# A minibinder on the strand and loop surface of FabZ

The binder covered a patch of FabZ, the 3-hydroxyacyl-[acyl-carrier-protein] dehydratase of bacterial fatty acid synthesis, where a strand, the start of a helix and several loops came together. This surface mixed hydrophobic side chains with exposed backbone groups. Every structure and every effect on binding described here came from a structure prediction model, and none was measured in a laboratory.

Target sequence: MDIHAIVKQLPHRYPFLLVDKVIELERNTRIKAIKNVTCNEPYFMGHFPGRPVMPGVLILEALAQAAGLLAFDAMGKVPDENNLYYLVGIDGARFKRPVEPGDQLILAITIDRVRGGIWKFKGLASVGDEVACEAELMCTMRSVGEPDRS

Starting binder, 94 residues: GDDDEEEERKMKFKLAKKLLGAEKQQIEFLSISEELKEEAKKQIEKLQKVLDKLDEEEFYKAFEKVSKILKENGLISLAKVIKMIKDYFDRLMR

This is the structural model for those sequences.
Amino acid sequence: MDIHAIVKQLPHRYPFLLVDKVIELERNTRIKAIKNVTCNEPYFMGHFPGRPVMPGVLILEALAQAAGLLAFDAMGKVPDENNLYYLVGIDGARFKRPVEPGDQLILAITIDRVRGGIWKFKGLASVGDEVACEAELMCTMRSVGEPDRS
Amino acid sequence: GDDDEEEERKMKFKLAKKLLGAEKQQIEFLSISEELKEEAKKQIEKLQKVLDKLDEEEFYKAFEKVSKILKENGLISLAKVIKMIKDYFDRLMR
């Protein structure tokens, strides 16, 4: 799944679209996606004294976006004004190494549990063989459409 | 009803607090003095404590004060990240 397909499956846009490519997708199970981290990222603009480091909140947001692709695929839906997807909880977030310009962040998400419109995911962000972040993510899908009268 | 709306509201404050906690962990990776790391953590903890009050206006006031202090200490990138968390909270609260 390339960027052209991703922008149809996620409402996010510059500078907060944080998934560049999907490299693995197993329906109802797991996704593996890529975020290429460059020196030109907007969150590096402004002076980091000494060392540019990707913000933890954006690593978690990237994981949540990959989880969204997996969830919409599992539901057979596309995001629109009537189908909202958003993060509602984070548990056990651990950051094990800095993520820097030049890193390719691999975003691995598995569905842990789906119950009552709440989706729980296990998320792992890696650079090569090194874990950069692990977290459990809780997301919801909220439908705002009216009942069908047909 | 009213209890369900209040629980949803509490979850939004709790999420903002956890996002701030995630950034607090990232401070250890910054190439800055231990003094600046401690100041940055202190400012984030102030925001986390204010979120426990479940009061939007107090959070926005505290955000403005913390953002100013971070910028005055040259922690401009961290101030931007804190603003991203505040903007996310705004969208949740509508």

The binder faced FabZ mainly with its helices 1 and 4. Helix 1 ran along the target strand at L87 to D91 and on to the loop around target F95. Helix 4 reached from the target loop at M45 to F48 back to that strand, and both helices met the target at P55 to L58. Each step made one or two swaps in the reference, meaning the best design up to that point.

## The end of helix 4

Step 1, R91F, registered a rise in predicted affinity and became the reference. Neither the arginine nor the phenylalanine held a steady contact with FabZ from this position near the binder's C-terminus. Elsewhere, binder L19 lost its packing against target I90, and binder L30 came away from target F48. These contacts did not explain the gain, but F91 was carried forward.

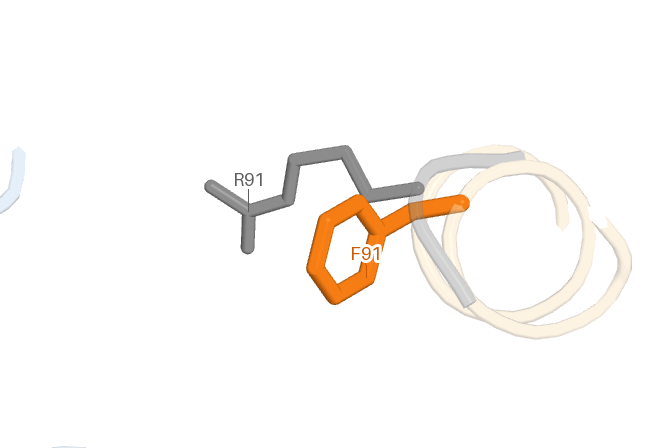
Close-up of R91F with the old side chain in gray and the new one in orange; target residues, blue in these views, were too distant to be drawn here. Dashes in these pictures mark polar contacts in a single prediction; the text counts only contacts that most of the models share.

Step 2 assessed Y88L, and the variant was predicted to bind far less strongly than the reference. The tyrosine on helix 4 had formed a hydrogen bond to the backbone of target L87, whereas leucine found no lasting partner. Binder L19 regained contact with target I90 as binder K18 stopped packing there. Leucine is shorter and has no hydroxyl, so the swap probably removed a link holding this end of the helix to the target strand.

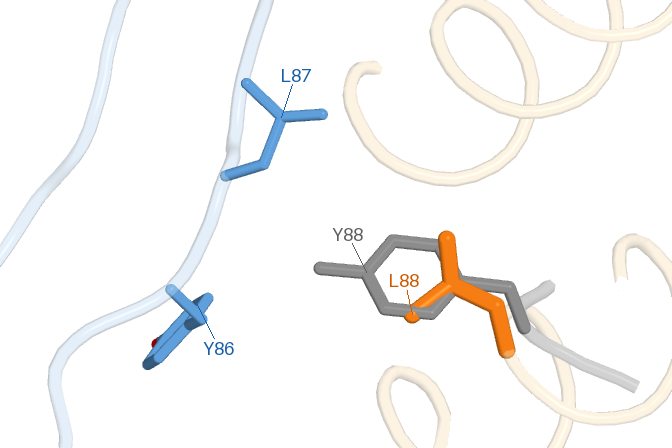
Close-up of Y88L with target Y86 and L87.

## Helix 1 at the start of the target helix

According to the structural model, E23R in step 3 greatly decreased binding. Binder E23 had rested against target P55 and V57 and formed hydrogen bonds to the backbone of G56 and V57. With arginine, the model could not place the binder reliably. Target G56 and V57 began a helix, where free backbone NH groups generally welcome a carboxylate, and a long, positive side chain was probably a poor match for them.

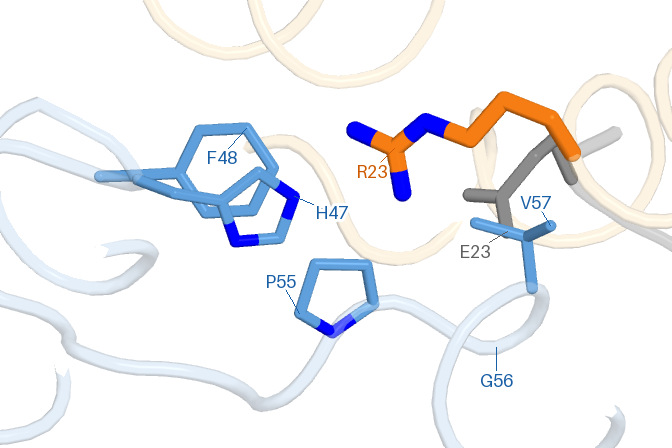
Close-up of E23R with target H47, F48, P55, G56 and V57.

With E23W introduced in step 4, binding was expected to weaken sharply. Again no dependable pose emerged, so there were no new contacts to inspect. Tryptophan is uncharged, which suggested that the trouble went beyond arginine's positive charge. Both swaps added bulk and removed the group that accepted hydrogen bonds from the target backbone.

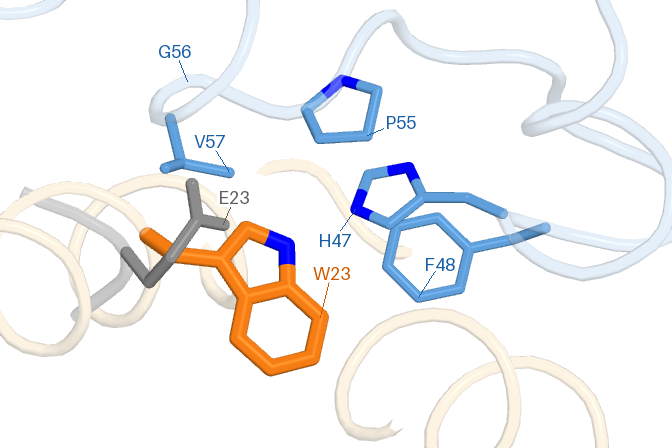
Close-up of E23W with target H47, F48 and P55 to V57.

## The strand and the flanking loops

Step 5, L15F + S77P, came out about level in predicted affinity, and the reference stayed as it was. On helix 1, F15 covered the same target stretch as the leucine had, L87 to I90. On helix 4, S77 had touched target F48, while P77 also met G46 and H47, and binder L30 returned to F48. The pair appeared to be tolerated, although the wider contact brought no net benefit.

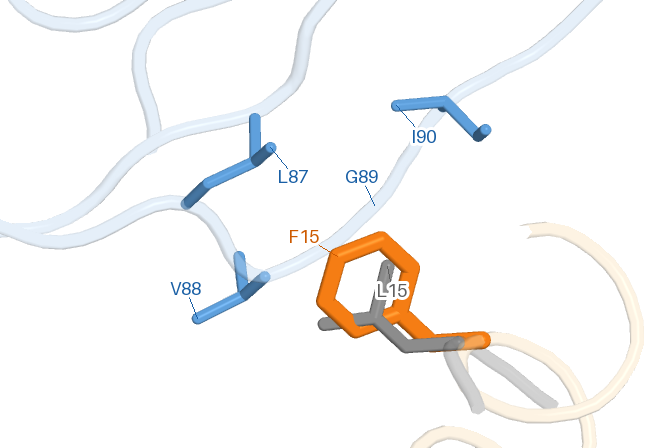
Close-up of L15F with target L87, V88, G89 and I90.

The F29I + M84W variant of step 6 was modelled as binding less strongly than the reference. Binder F29 had lain against target F95, R97 and P98, and isoleucine exchanged P98 for K96. On helix 4, M84 had touched target L58, while tryptophan also reached F16, V57 and E61. Binder Q26 gained a hydrogen bond to the target G56 backbone, but binder Q25 lost its bond to target A93 and binder L15 left target I90. The larger footprint may have come at the cost of seating helix 1 less well, though neither swap could be blamed alone.

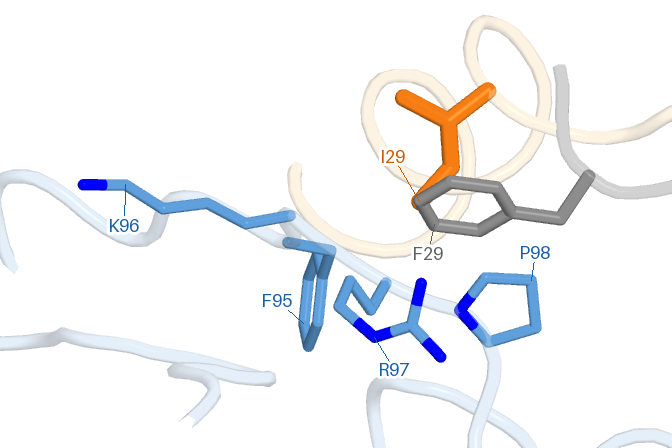
Close-up of F29I with target F95, K96, R97 and P98.

## The polar middle of helix 1

In step 7, the model indicated that Q25L decreased binding by a wide margin. Binder Q25 had formed hydrogen bonds to the backbone of target A93 and F95 while lying against F95. The leucine variant could not be positioned with confidence. A glutamine amide can both donate and accept hydrogen bonds, and a nonpolar group of similar size would presumably leave that loop backbone without a partner.

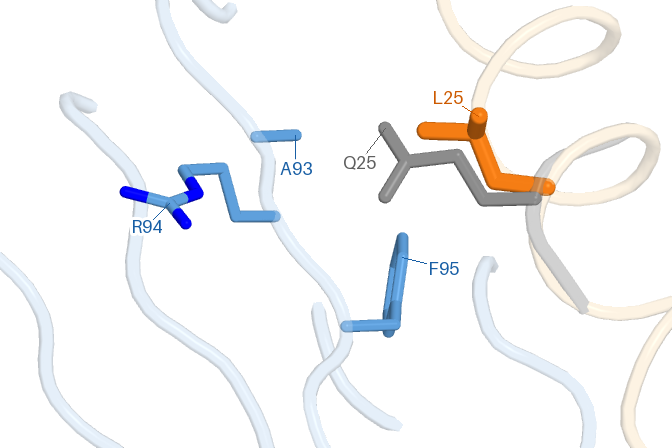
Close-up of Q25L with target A93, R94 and F95.

Once E23Y was introduced in step 8, binding was expected to be much weaker. Tyrosine formed a hydrogen bond to target H47, giving up the glutamate's contacts with P55, G56 and V57. Binder Q26 and S77 picked up bonds to the backbone of target G56 and G46, respectively, while binder K80 lost its bond to target M45. As with arginine and tryptophan, the likely problem was a bulkier residue unable to cap the target helix, and the new bonds did not compensate.

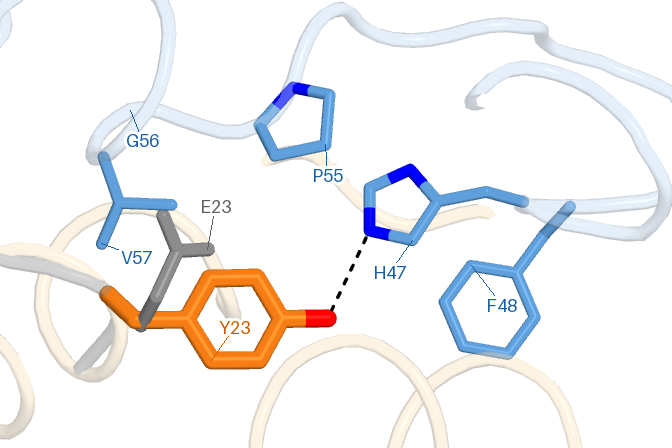
Close-up of E23Y with target H47, F48, P55, G56 and V57.

Step 9, Q26L, registered a fall in predicted affinity. Binder Q26 had bonded to the backbone of target M54 and packed against G56 and F95. Leucine kept F95 and touched P55 in place of G56, but made no hydrogen bond, and binder F29 slipped off target F95. The cost could have come from the missing bond, from the way leucine's shape altered the local packing, or from both.

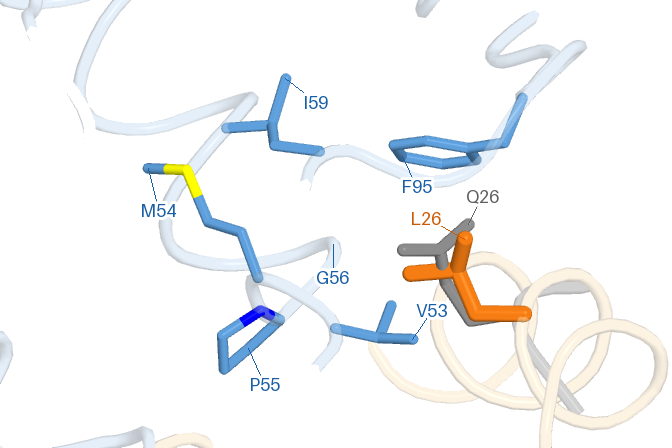
Close-up of Q26L with target V53 to G56, I59 and F95.

Step 10 assessed Q25R, and this variant was computed to bind far less strongly than the reference. No trustworthy arrangement of the complex was found. Arginine is polar, but it is longer than glutamine and its side chain only donates hydrogen bonds. Polarity alone therefore seemed insufficient at the backbone of target A93 and F95.

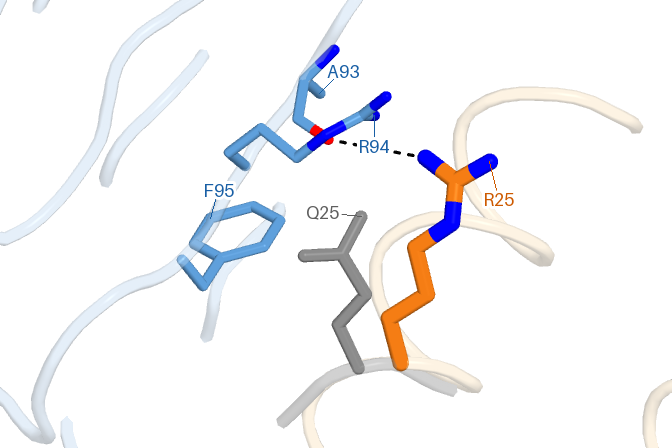
Close-up of Q25R with target A93, R94 and F95.

## The rim and the surface around target F95

According to the model, M11I + L75F in step 11 decreased binding. Binder position 11 only grazed target V88, whether as methionine or isoleucine. L75, in a binder loop, had made no steady contact, while F75 reached target F48. Binder L19, L30 and M84 gained packing on target I90, V53 and F16, respectively, and binder K18 lost its packing on I90. These mostly added contacts offered no clear reason for the decline.

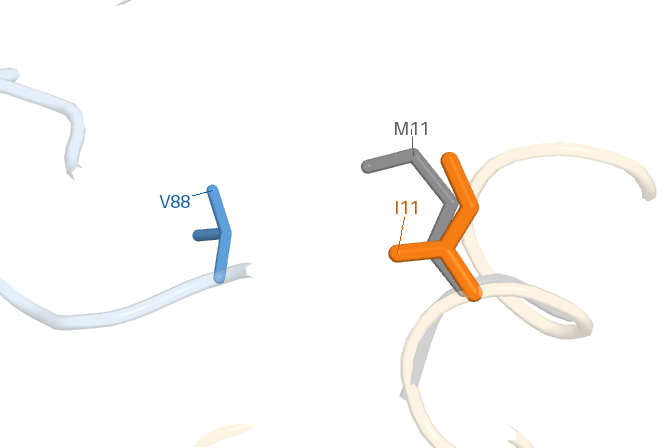
Close-up of M11I with target V88.

With Q26N in place in step 12, binding was expected to stay about the same, and the swap was not kept. The shorter amide preserved the hydrogen bond to the target M54 backbone and the contact with F95, losing only the packing on G56. Set beside Q26L, this suggested that the site accommodated a smaller amide more readily than a leucine.

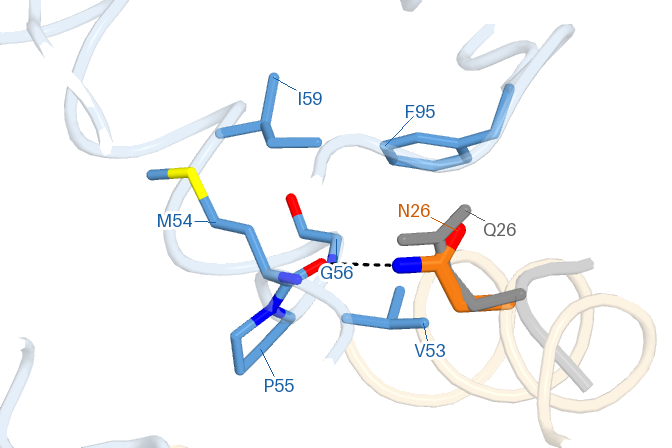
Close-up of Q26N with target V53 to G56, I59 and F95.

Step 13, E5Y + A22W, showed a steep drop in predicted affinity. Binder E5 had sat near the like charge of target D148, and tyrosine removed that pairing without finding a steady contact. Binder A22 had fitted against target F95, whereas W22 touched F95, R97 and P98 with the binder in a different pose. A plausible reading was that tryptophan could not fit where alanine had and displaced the binder, although the swaps were not tested separately.

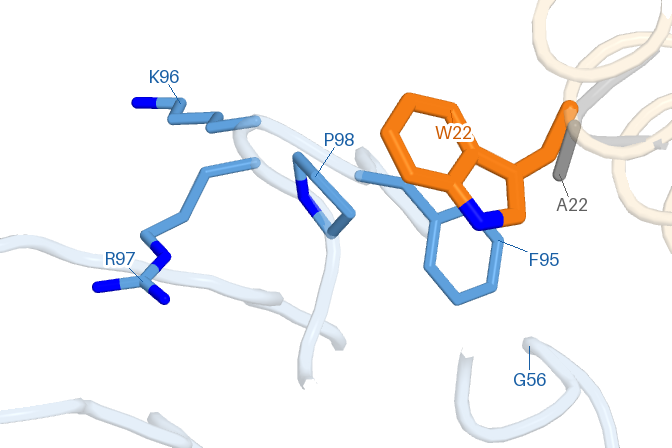
Close-up of A22W, with the old binder laid onto the new pose, showing target G56 and F95 to P98.

The Q25F variant of step 14 was predicted to bind much less strongly than the reference. Although an aromatic ring might in principle stack on target F95, the model settled on no reliable pose. Leucine, arginine and phenylalanine had now fared alike, which pointed to the pairing of glutamine's amide with the target A93 and F95 backbone as the feature that mattered.

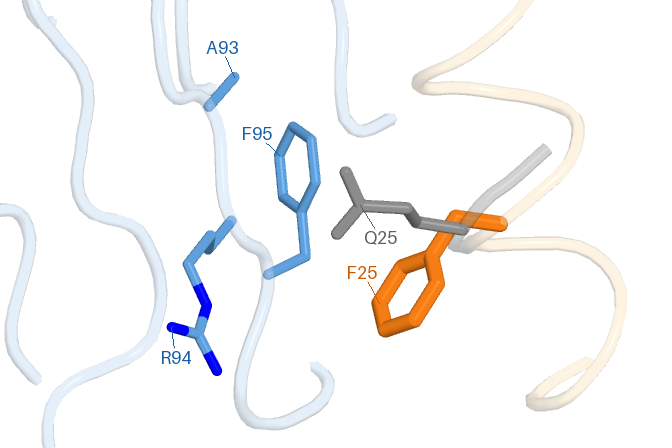
Close-up of Q25F with target A93, R94 and F95.

## Toward the target loop at H47 and F48

In step 15, the model indicated that Q26I + L30Y increased binding, and both swaps were carried into a new reference. Isoleucine gave up the hydrogen bond to target M54 but kept the packing on G56 and F95. In the loop after helix 1, L30 had lacked a steady contact, while Y30 lay against target F48. That aromatic contact may have supplied the gain, and isoleucine may have fitted better than leucine, which had lost G56. Neither swap was isolated, but the pair showed that the M54 bond was dispensable in this setting.

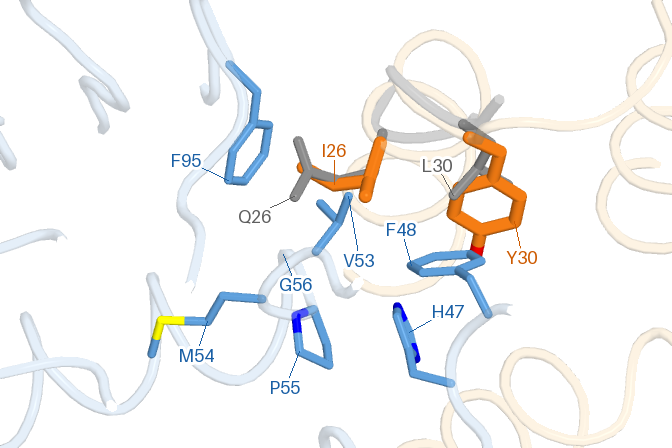
Close-up of Q26I + L30Y with target H47, F48, V53 to G56 and F95.

When N73K + S77P was introduced in step 16, binding was expected to change little, and the reference was retained. Position 73, on binder helix 3, had no steady target contact with either side chain. In this reference, binder S77 touched target H47 and bonded to its backbone, and proline kept only the packing. As in step 5, proline appeared acceptable here without offering an evident advantage.

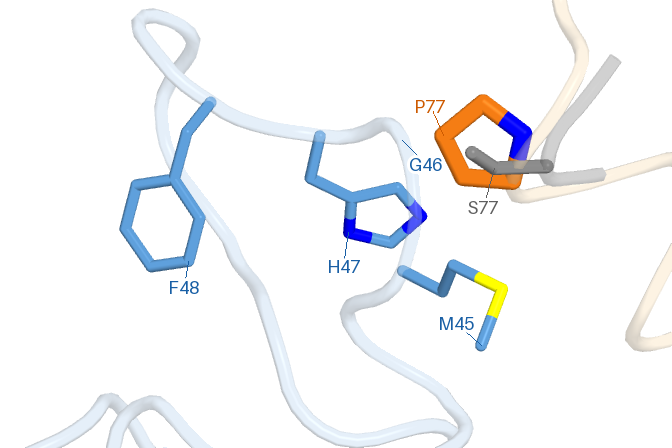
Close-up of S77P with target M45, G46, H47 and F48.

## The whole interface

The best design was that of step 15, carrying R91F + Q26I + L30Y. It was predicted to bind far better than the starting binder, and its interface was modelled with confidence.

Final binder: GDDDEEEERKMKFKLAKKLLGAEKQIIEFYSISEELKEEAKKQIEKLQKVLDKLDEEEFYKAFEKVSKILKENGLISLAKVIKMIKDYFDFLMR

In this complex, binder F91 lay against target L84 and Y86, and binder L92 also touched Y86. The F91 contacts had not been steady when the swap was made, so they gave only a tentative explanation for step 1.

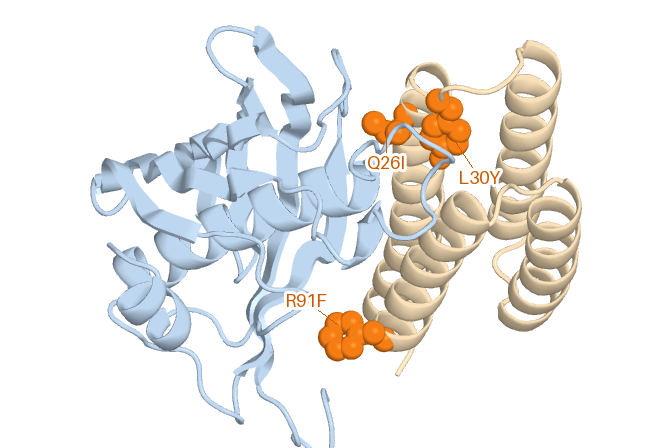
The whole final complex, with FabZ in pale blue, the binder in pale orange and the side chains that differ from the start as orange spheres.

The predictions favored a binder that met the exposed backbone of FabZ with well-matched polar side chains: E23 at the helix beginning at target G56, Q25 at target A93 and F95, and Y88 at target L87. Every replacement tried at these binder positions was predicted to weaken binding greatly.

Around them, the favored design placed hydrophobic groups, with L15 on the target strand, a small A22 and an aromatic F29 at target F95, and F91 at the end of helix 4. It also paired I26, against target G56 and F95, with Y30 against target F48. Binder positions 15 and 77 seemed to allow some variation. The predictions argued against leucine at position 26 on its own, and against the pairs that brought tryptophan to 22 or 84 or phenylalanine to 75. Added contact was no guarantee of a predicted gain, and the best design kept E23, Q25 and Y88 bonded to the target backbone.